# Side-chain changes in an antibody Fv modelled against endonuclease YncB

## The starting interface

The target was endonuclease YncB, a thermonuclease-family protein from Rhodospirillaceae, and the sequence used may represent one domain of it. The binder was an antibody Fv made of a heavy and a light variable domain.

Target sequence: MESGDTLHIDGRRAYGACRGGIPVRLFGITAPAVSAVCQHQGQTWPCGRKAASVLLHLTLDRTVTCLGESVDPDGYLIAVCKAGGLNLNETMVRLGFAVSAGSRYARAEGAARAAHAGLWTGTFKRPAR

Starting design: VH: EVQLQQSGAELVKPGASVKLSCTASGFKISKYSIHWVKQRPEQGLEWIGRILAKYGLIKYDPKFQGKATITADTSSNTAYLQLSSLTSEDTAVYYCAREGKGLYWGQGTTLTVSS VL: DIVLTQSQKFMSTSVGDRVSVTCKASQNIGNNLAWYQQKPGQSPKALIYSASRRLSGVPDRFTGSGSGTDFTLTISNVQSEDLAEYFCQQFDSDIWTFGGGTKLEIK

In silico complex, binder last:
Amino acid sequence: MESGDTLHIDGRRAYGACRGGIPVRLFGITAPAVSAVCQHQGQTWPCGRKAASVLLHLTLDRTVTCLGESVDPDGYLIAVCKAGGLNLNETMVRLGFAVSAGSRYARAEGAARAAHAGLWTGTFKRPAR
Amino acid sequence: EVQLQQSGAELVKPGASVKLSCTASGFKISKYSIHWVKQRPEQGLEWIGRILAKYGLIKYDPKFQGKATITADTSSNTAYLQLSSLTSEDTAVYYCAREGKGLYWGQGTTLTVSS
Amino acid sequence: DIVLTQSQKFMSTSVGDRVSVTCKASQNIGNNLAWYQQKPGQSPKALIYSASRRLSGVPDRFTGSGSGTDFTLTISNVQSEDLAEYFCQQFDSDIWTFGGGTKLEIK
Repeated sequence: MESGDTLHIDGRRAYGACRGGIPVRLFGITAPAVSAVCQHQGQTWPCGRKAASVLLHLTLDRTVTCLGESVDPDGYLIAVCKAGGLNLNETMVRLGFAVSAGSRYARAEGAARAAHAGLWTGTFKRPAR
Repeated sequence: EVQLQQSGAELVKPGASVKLSCTASGFKISKYSIHWVKQRPEQGLEWIGRILAKYGLIKYDPKFQGKATITADTSSNTAYLQLSSLTSEDTAVYYCAREGKGLYWGQGTTLTVSS
Repeated sequence: DIVLTQSQKFMSTSVGDRVSVTCKASQNIGNNLAWYQQKPGQSPKALIYSASRRLSGVPDRFTGSGSGTDFTLTISNVQSEDLAEYFCQQFDSDIWTFGGGTKLEIK
């Protein structure tokens, strides 16, 4: 299961049919690690897996297009991605399943916090790379 | 398989409101973006908006702000388009469609606004 | 809003011919364009997604091409059942728009 800030896009190259694709990290956001847990009303919940599930659902049966900013040392394309015109980077933050890395999505993060969305329904360790 | 069944034709008077329905079978309507599109004979296809009900994500074309309201009821697997303050300009066929790789369209609902 | 212009409103052709339907976007939309077919009295049906990807069940004679601002739907070996209106549609923006349509008549 990929995290809430990573995905693969169709990379059907020299590998032949349906091999992995191009790994992408969503620029300007950080989601909880897949194994992370968060707190809500004294109980833990699998916020890392939930964040990954949200990103999966936002891309369900849709074409994902990414505009690359750079490539990281692990070979991930660092990009802003869209599905059906919906900005995935901003939407993950606005739904409260990622935080802004720096100021790029600070407004979306503020909206998520004010709405107590996702991670903001309780307490969590702020994700960082 | 994947189907969208839309409500029947409507004949309504100017100034009234109408609520058109779109019931999904073969998939959960809340998990997909459901789009609404207006078609008039000489005007082509006009995108009204869409809803992704699982996450409460609703978007309208600005020209339909205040005219159209898109909702969904996950328990009945049905999306709705409500049109208010009807005029003759609202006479059209209205389609719902499920987003995927391309759109999967319902059969359309004919709305006639006549005095 | 991103405006899609289909400059030819009507086209006429014969069975076996090759026709091209054009769509021009008011700004660069990459490959975020789809093509739809609407036969008389029917709902639209998707043909091409992402500018050039044919959907399942669409005959090989339908080919999409272009990127950026200029897009073409080519129908080779036209068949009588291809009598329809053809629309382009962009999904580069969260506000979707359609082209004005091109009606194809078969002699």

Residues are numbered sequentially along each chain, without a standard antibody scheme. All structures and outcomes described here were computed, and no affinity was measured in an experiment.

In the starting model, the heavy chain covered a helical patch of the target and the loop beside it. In CDR-H2, heavy Y55 lay against target V54, H57, L58 and L95 and hydrogen-bonded to H57, while heavy L57 rested on target T91. Heavy Y32, in CDR-H1, packed against target L60. CDR-H3 met the charged part of that loop: heavy R98 formed a salt bridge with target D61, heavy E99 formed one with target R62, and heavy K101 shared a backbone hydrogen bond with D61.

The light chain mainly engaged a second loop, target G84 to L86, through CDR-L3. Light F91 and W96 hydrogen-bonded to the backbone of this loop, light D94 lay against target G85 and L86, and light D92 made a backbone hydrogen bond with nearby target K82. In CDR-L2, light S50 hydrogen-bonded to target T63.

Each variant was built on the best design so far, called the reference, and compared with it.

## CDR-H2 and the light-chain framework

The first variant, heavy Y55S, was expected to reduce affinity sharply. The tyrosine ring in CDR-H2 had covered the nonpolar surface of target V54, L58 and L95, and the residue had also hydrogen-bonded to target H57. With serine, no reliable binding pose was obtained. Serine retains a hydroxyl but has neither the reach nor the surface of tyrosine, so the helical patch probably needed a large side chain to cover it.

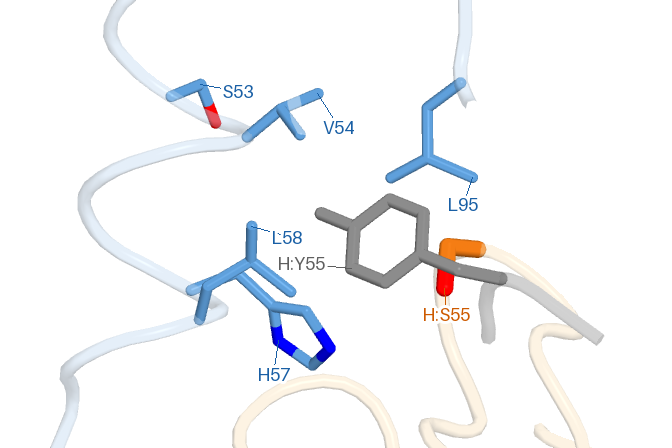
Heavy Y55S beside target S53, V54, H57, L58 and L95, with the old side chain in gray, the new one in orange and the target's residues in blue. These views use one predicted model apiece and draw its polar contacts as dashes; the discussion ignores those that don't recur across predictions.

Light Y49S, a framework change, was also expected to reduce affinity by a large margin. The tyrosine had only grazed target T63, yet the serine variant could not be placed on the target with confidence. So small a contact did not explain the loss, although the ring may have supported the neighbouring binding loops. The starting design remained the reference.

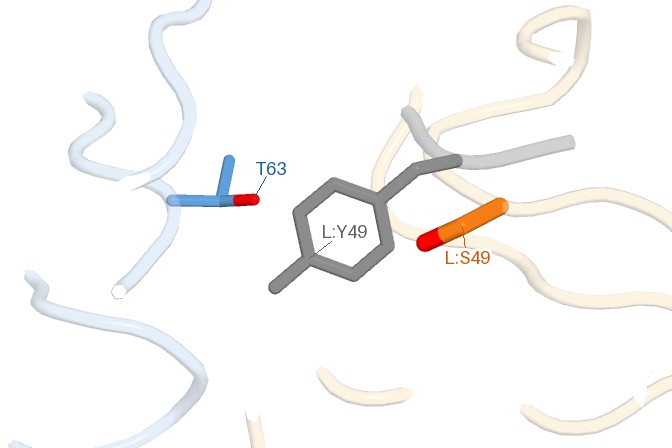
Light Y49S next to target T63.

## Around the target's L60 to T63 loop

Heavy K31D, in CDR-H1, was expected to enhance affinity. The lysine had made marginal contact with target L60, and the aspartate kept that contact while also brushing target H57. The change replaced a long, positively charged side chain with a short, negatively charged one. A carboxylate can accept a hydrogen bond from histidine and may have suited this edge of the site better, though the contacts were too light to establish a cause. This variant became the reference.

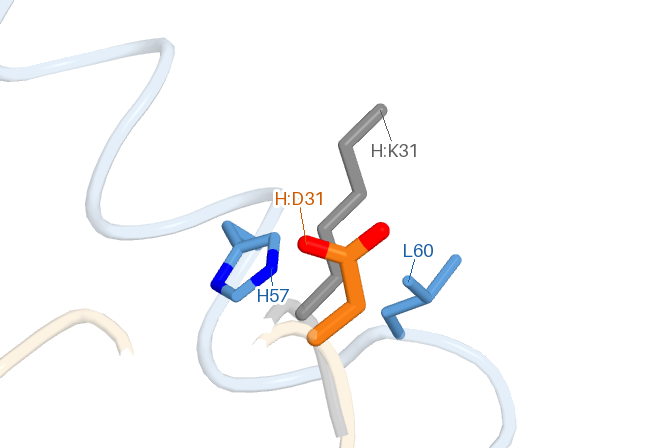
Heavy K31D near target H57 and L60.

A large reduction in affinity was expected from heavy R98A. The arginine, at the base of CDR-H3, had formed a salt bridge with target D61, and with alanine the model no longer settled on a dependable pose. A methyl group can neither reach nor neutralize a carboxylate, which suggested that this charge pair helped to position the heavy chain on the loop.

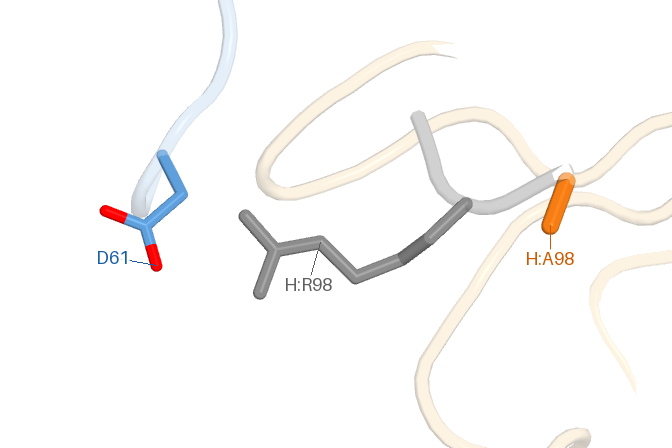
Heavy R98A opposite target D61.

Light S50F, in CDR-L2, was expected to reduce affinity substantially. In the reference, the serine made only faint contact with target T63, whereas the phenylalanine packed against it. The added contact therefore brought no predicted benefit. A bulky, nonpolar ring may have been a poor match for a small polar threonine, or may have crowded this part of the interface.

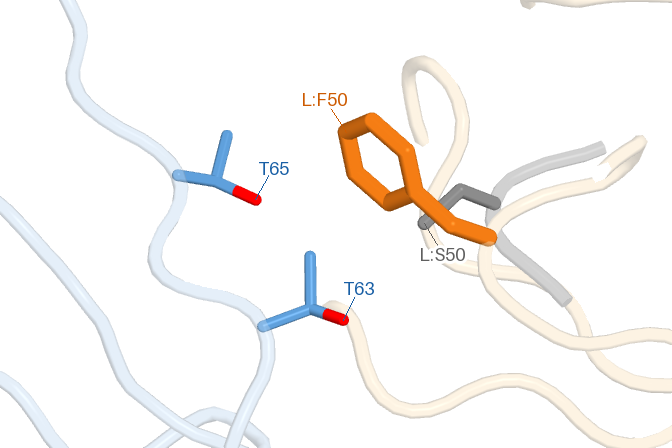
Light S50F with target T63 and T65.

Heavy D31M was expected to reduce affinity. The aspartate had lightly touched target H57 and L60, while the methionine lay more fully against H57 and no longer touched L60. Elsewhere, light R53 gained a salt bridge with target D10, but the variant still fell behind. Aspartate had now outperformed both lysine and methionine, consistent with a preference for a short, acidic side chain at this position. The reference kept heavy D31.

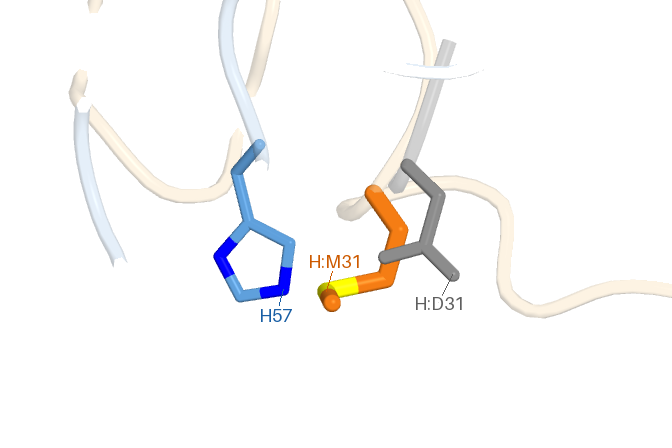
Heavy D31M beside target H57.

For heavy G100M, in CDR-H3, the expectation was again reduced affinity. Glycine and methionine both made only marginal contact with target D61, so the contacts offered no explanation. Glycine can adopt backbone angles that are unfavorable for other residues, and the short loop may have relied on that freedom.

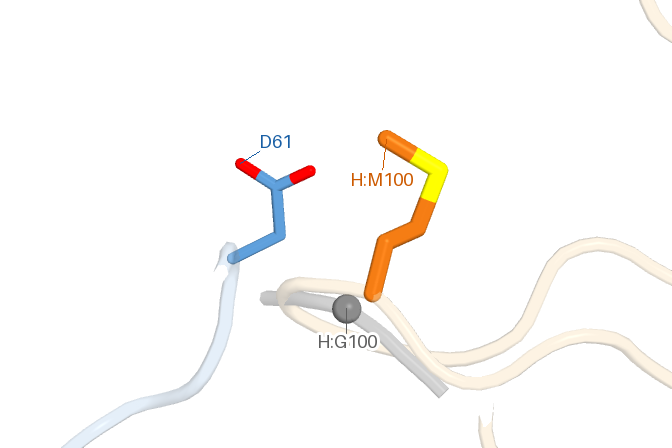
Heavy G100M near target D61.

Heavy Y32W was expected to reduce affinity greatly, although it exchanged one aromatic residue for another. In the reference, the CDR-H1 tyrosine rested on target L60 and D61, whereas the tryptophan lay against D61 and R62. The salt bridge between heavy R98 and target D61 disappeared, as did the packing of light D94 against target G85 and L86. The larger ring apparently shifted the fit of the whole Fv, with effects reaching the other chain.

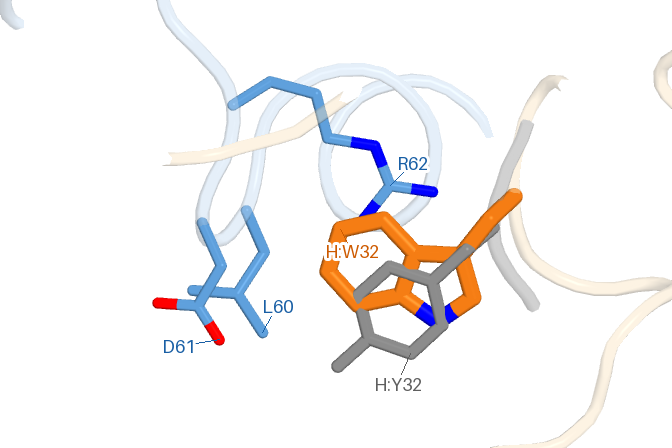
Heavy Y32W among target L60, D61 and R62.

## Around the target's G84 to L86 loop

Light S93P, in CDR-L3, was expected to reduce affinity severely. The serine had only skimmed target G84 and G85, and the proline variant gave no trustworthy pose. The residues on either side, light F91, D92 and D94, all engaged the target, partly through backbone hydrogen bonds. Proline restricts the backbone and lacks an amide hydrogen, so it may have distorted the loop that presented them.

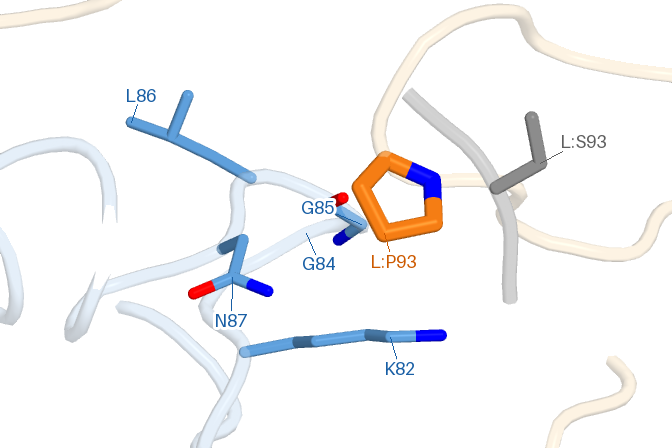
Light S93P, laid onto the earlier design's pose, with target K82, G84, G85, L86 and N87.

With heavy R50L, in CDR-H2, affinity was expected to be much reduced. The arginine had made slight contact with target L86. Although leucine might seem a natural partner for another leucine, the variant could not be positioned reliably. The original contact was too small to account for this result.

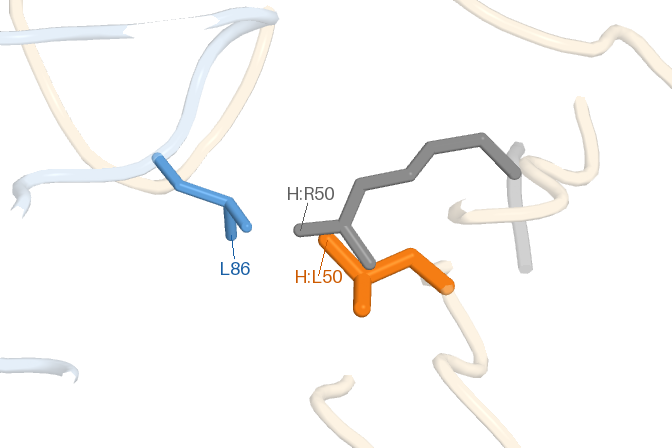
Heavy R50L near target L86.

Heavy R50M was likewise expected to reduce affinity sharply. Methionine is unbranched and closer to arginine in shape, but it too left the pose uncertain, with no dependable replacement for the light contact with target L86. Both nonpolar changes removed the guanidinium group. Its charge or hydrogen bonds may therefore have mattered, perhaps in organizing the antibody's own loops.

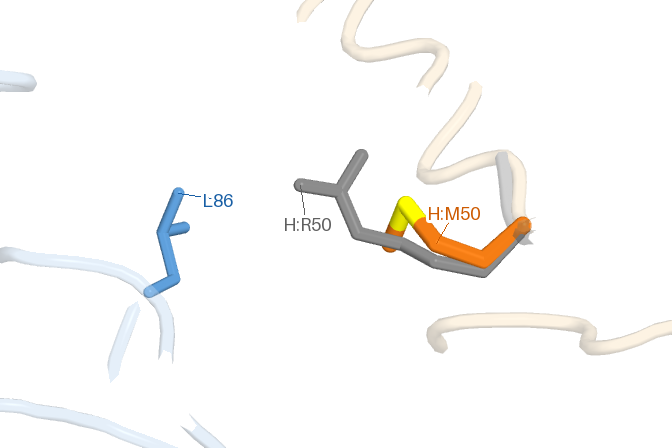
Heavy R50M, laid onto the earlier design's pose, near target L86.

Light S93Y was expected to bring a large reduction in affinity. In place of the serine's glancing contact with target G84 and G85, it yielded no credible arrangement of the complex. Tyrosine does not constrain the backbone as proline does, but its bulk may have obstructed the close approach to these glycines. Together, the changes at light position 93 suggested a need for a small residue that left the loop's shape undisturbed. The reference still carried heavy K31D alone.

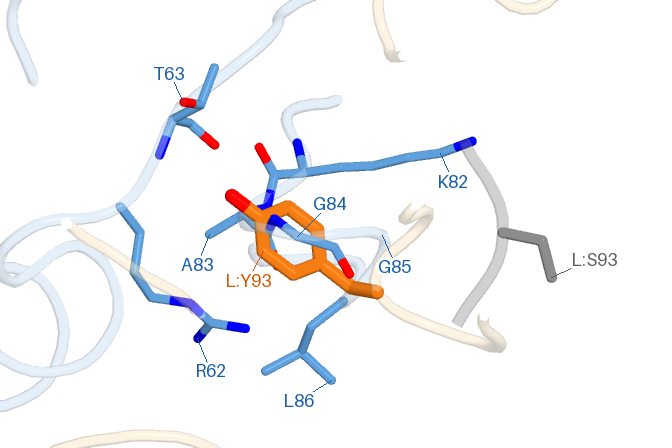
Light S93Y, laid onto the earlier design's pose, with target R62, T63 and K82 to L86.

## The surface around target L58, R62 and L86

Heavy S33F, in CDR-H1, was expected to enhance affinity. The serine had scarcely reached target R62, whereas the phenylalanine packed against L58, R62 and L86, linking the helix to both target loops. An aromatic ring suits such a site because it can lie against leucines and along an arginine side chain, and it probably filled space that serine had left open. Nearby, heavy D31 now packed against target H57 and heavy L57 against target L95, while heavy Y55 lost its packing with target L58. This variant became the reference, carrying heavy K31D+S33F.

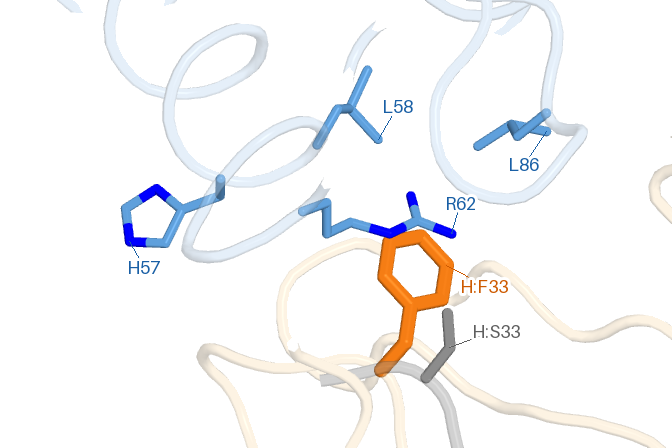
Heavy S33F among target H57, L58, R62 and L86.

Light D94Q, in CDR-L3, was expected to reduce affinity. The aspartate had lain against target G85 and L86 and shared a backbone hydrogen bond with G85. Glutamine retained only the contact with L86. In addition, heavy F33 lost its packing against target L86, and heavy Y55 lost its packing against target L95. Because the missing hydrogen bond was between backbones, the longer, neutral side chain probably acted indirectly, by moving the loop.

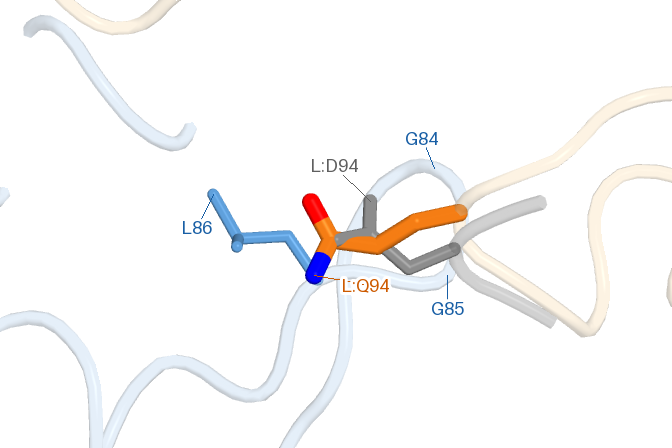
Light D94Q beside target G84, G85 and L86.

Heavy F33I was expected to reduce affinity by a wide margin. The phenylalanine had spanned target L58, R62 and L86, but with isoleucine no convincing pose emerged. Hydrophobicity alone was evidently insufficient. Since the earlier serine had allowed a defined pose, lost contact was unlikely to be the whole explanation. Isoleucine branches close to the backbone and may have crowded the site without matching the reach of the flat ring.

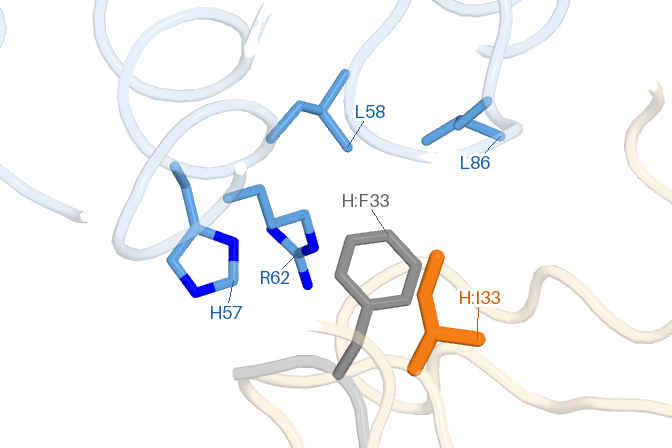
Heavy F33I among target H57, L58, R62 and L86.

## The final design and the target's preferences

The best design overall carried heavy K31D+S33F and was expected to enhance affinity greatly relative to the starting design.

Final design: VH: EVQLQQSGAELVKPGASVKLSCTASGFKISDYFIHWVKQRPEQGLEWIGRILAKYGLIKYDPKFQGKATITADTSSNTAYLQLSSLTSEDTAVYYCAREGKGLYWGQGTTLTVSS VL: DIVLTQSQKFMSTSVGDRVSVTCKASQNIGNNLAWYQQKPGQSPKALIYSASRRLSGVPDRFTGSGSGTDFTLTISNVQSEDLAEYFCQQFDSDIWTFGGGTKLEIK

Its interface was predicted with confidence. Heavy D31 hydrogen-bonded to target H57, against which heavy K54 also packed, and light D92 formed a salt bridge with target K82. Light R53 lay against target R13, a possibly unfavorable pairing of like charges.

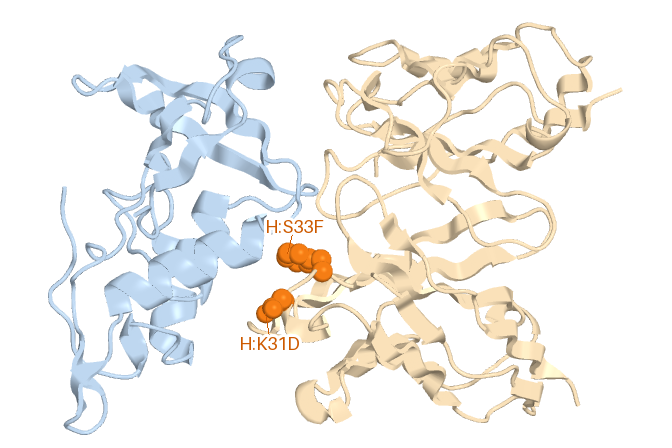
The whole final complex, with the target in pale blue, the binder in pale orange and the side chains that differ from the start as orange spheres.

For this target, the predictions favored aromatic side chains of the right size on the nonpolar surface: tyrosine at heavy 55 against target V54, H57 and L95, phenylalanine at heavy 33 between target L58, R62 and L86, and tyrosine at heavy 32 against target L60 and D61. They favored complementary polar groups alongside, with heavy D31 at target H57 and heavy R98 at target D61. Heavy E99 also paired with target R62, although it was never varied. At the target's G84 to L86 loop, they favored a close backbone fit by CDR-L3, retaining the short side chains of light S93 and D94.

The predictions disfavored added bulk at heavy 32, heavy 100, light 50 and light 93, proline at light 93, and isoleucine in place of the ring at heavy 33. They also favored keeping heavy R50 and light Y49, whose replacement was expected to be very costly even though both made little contact with the target.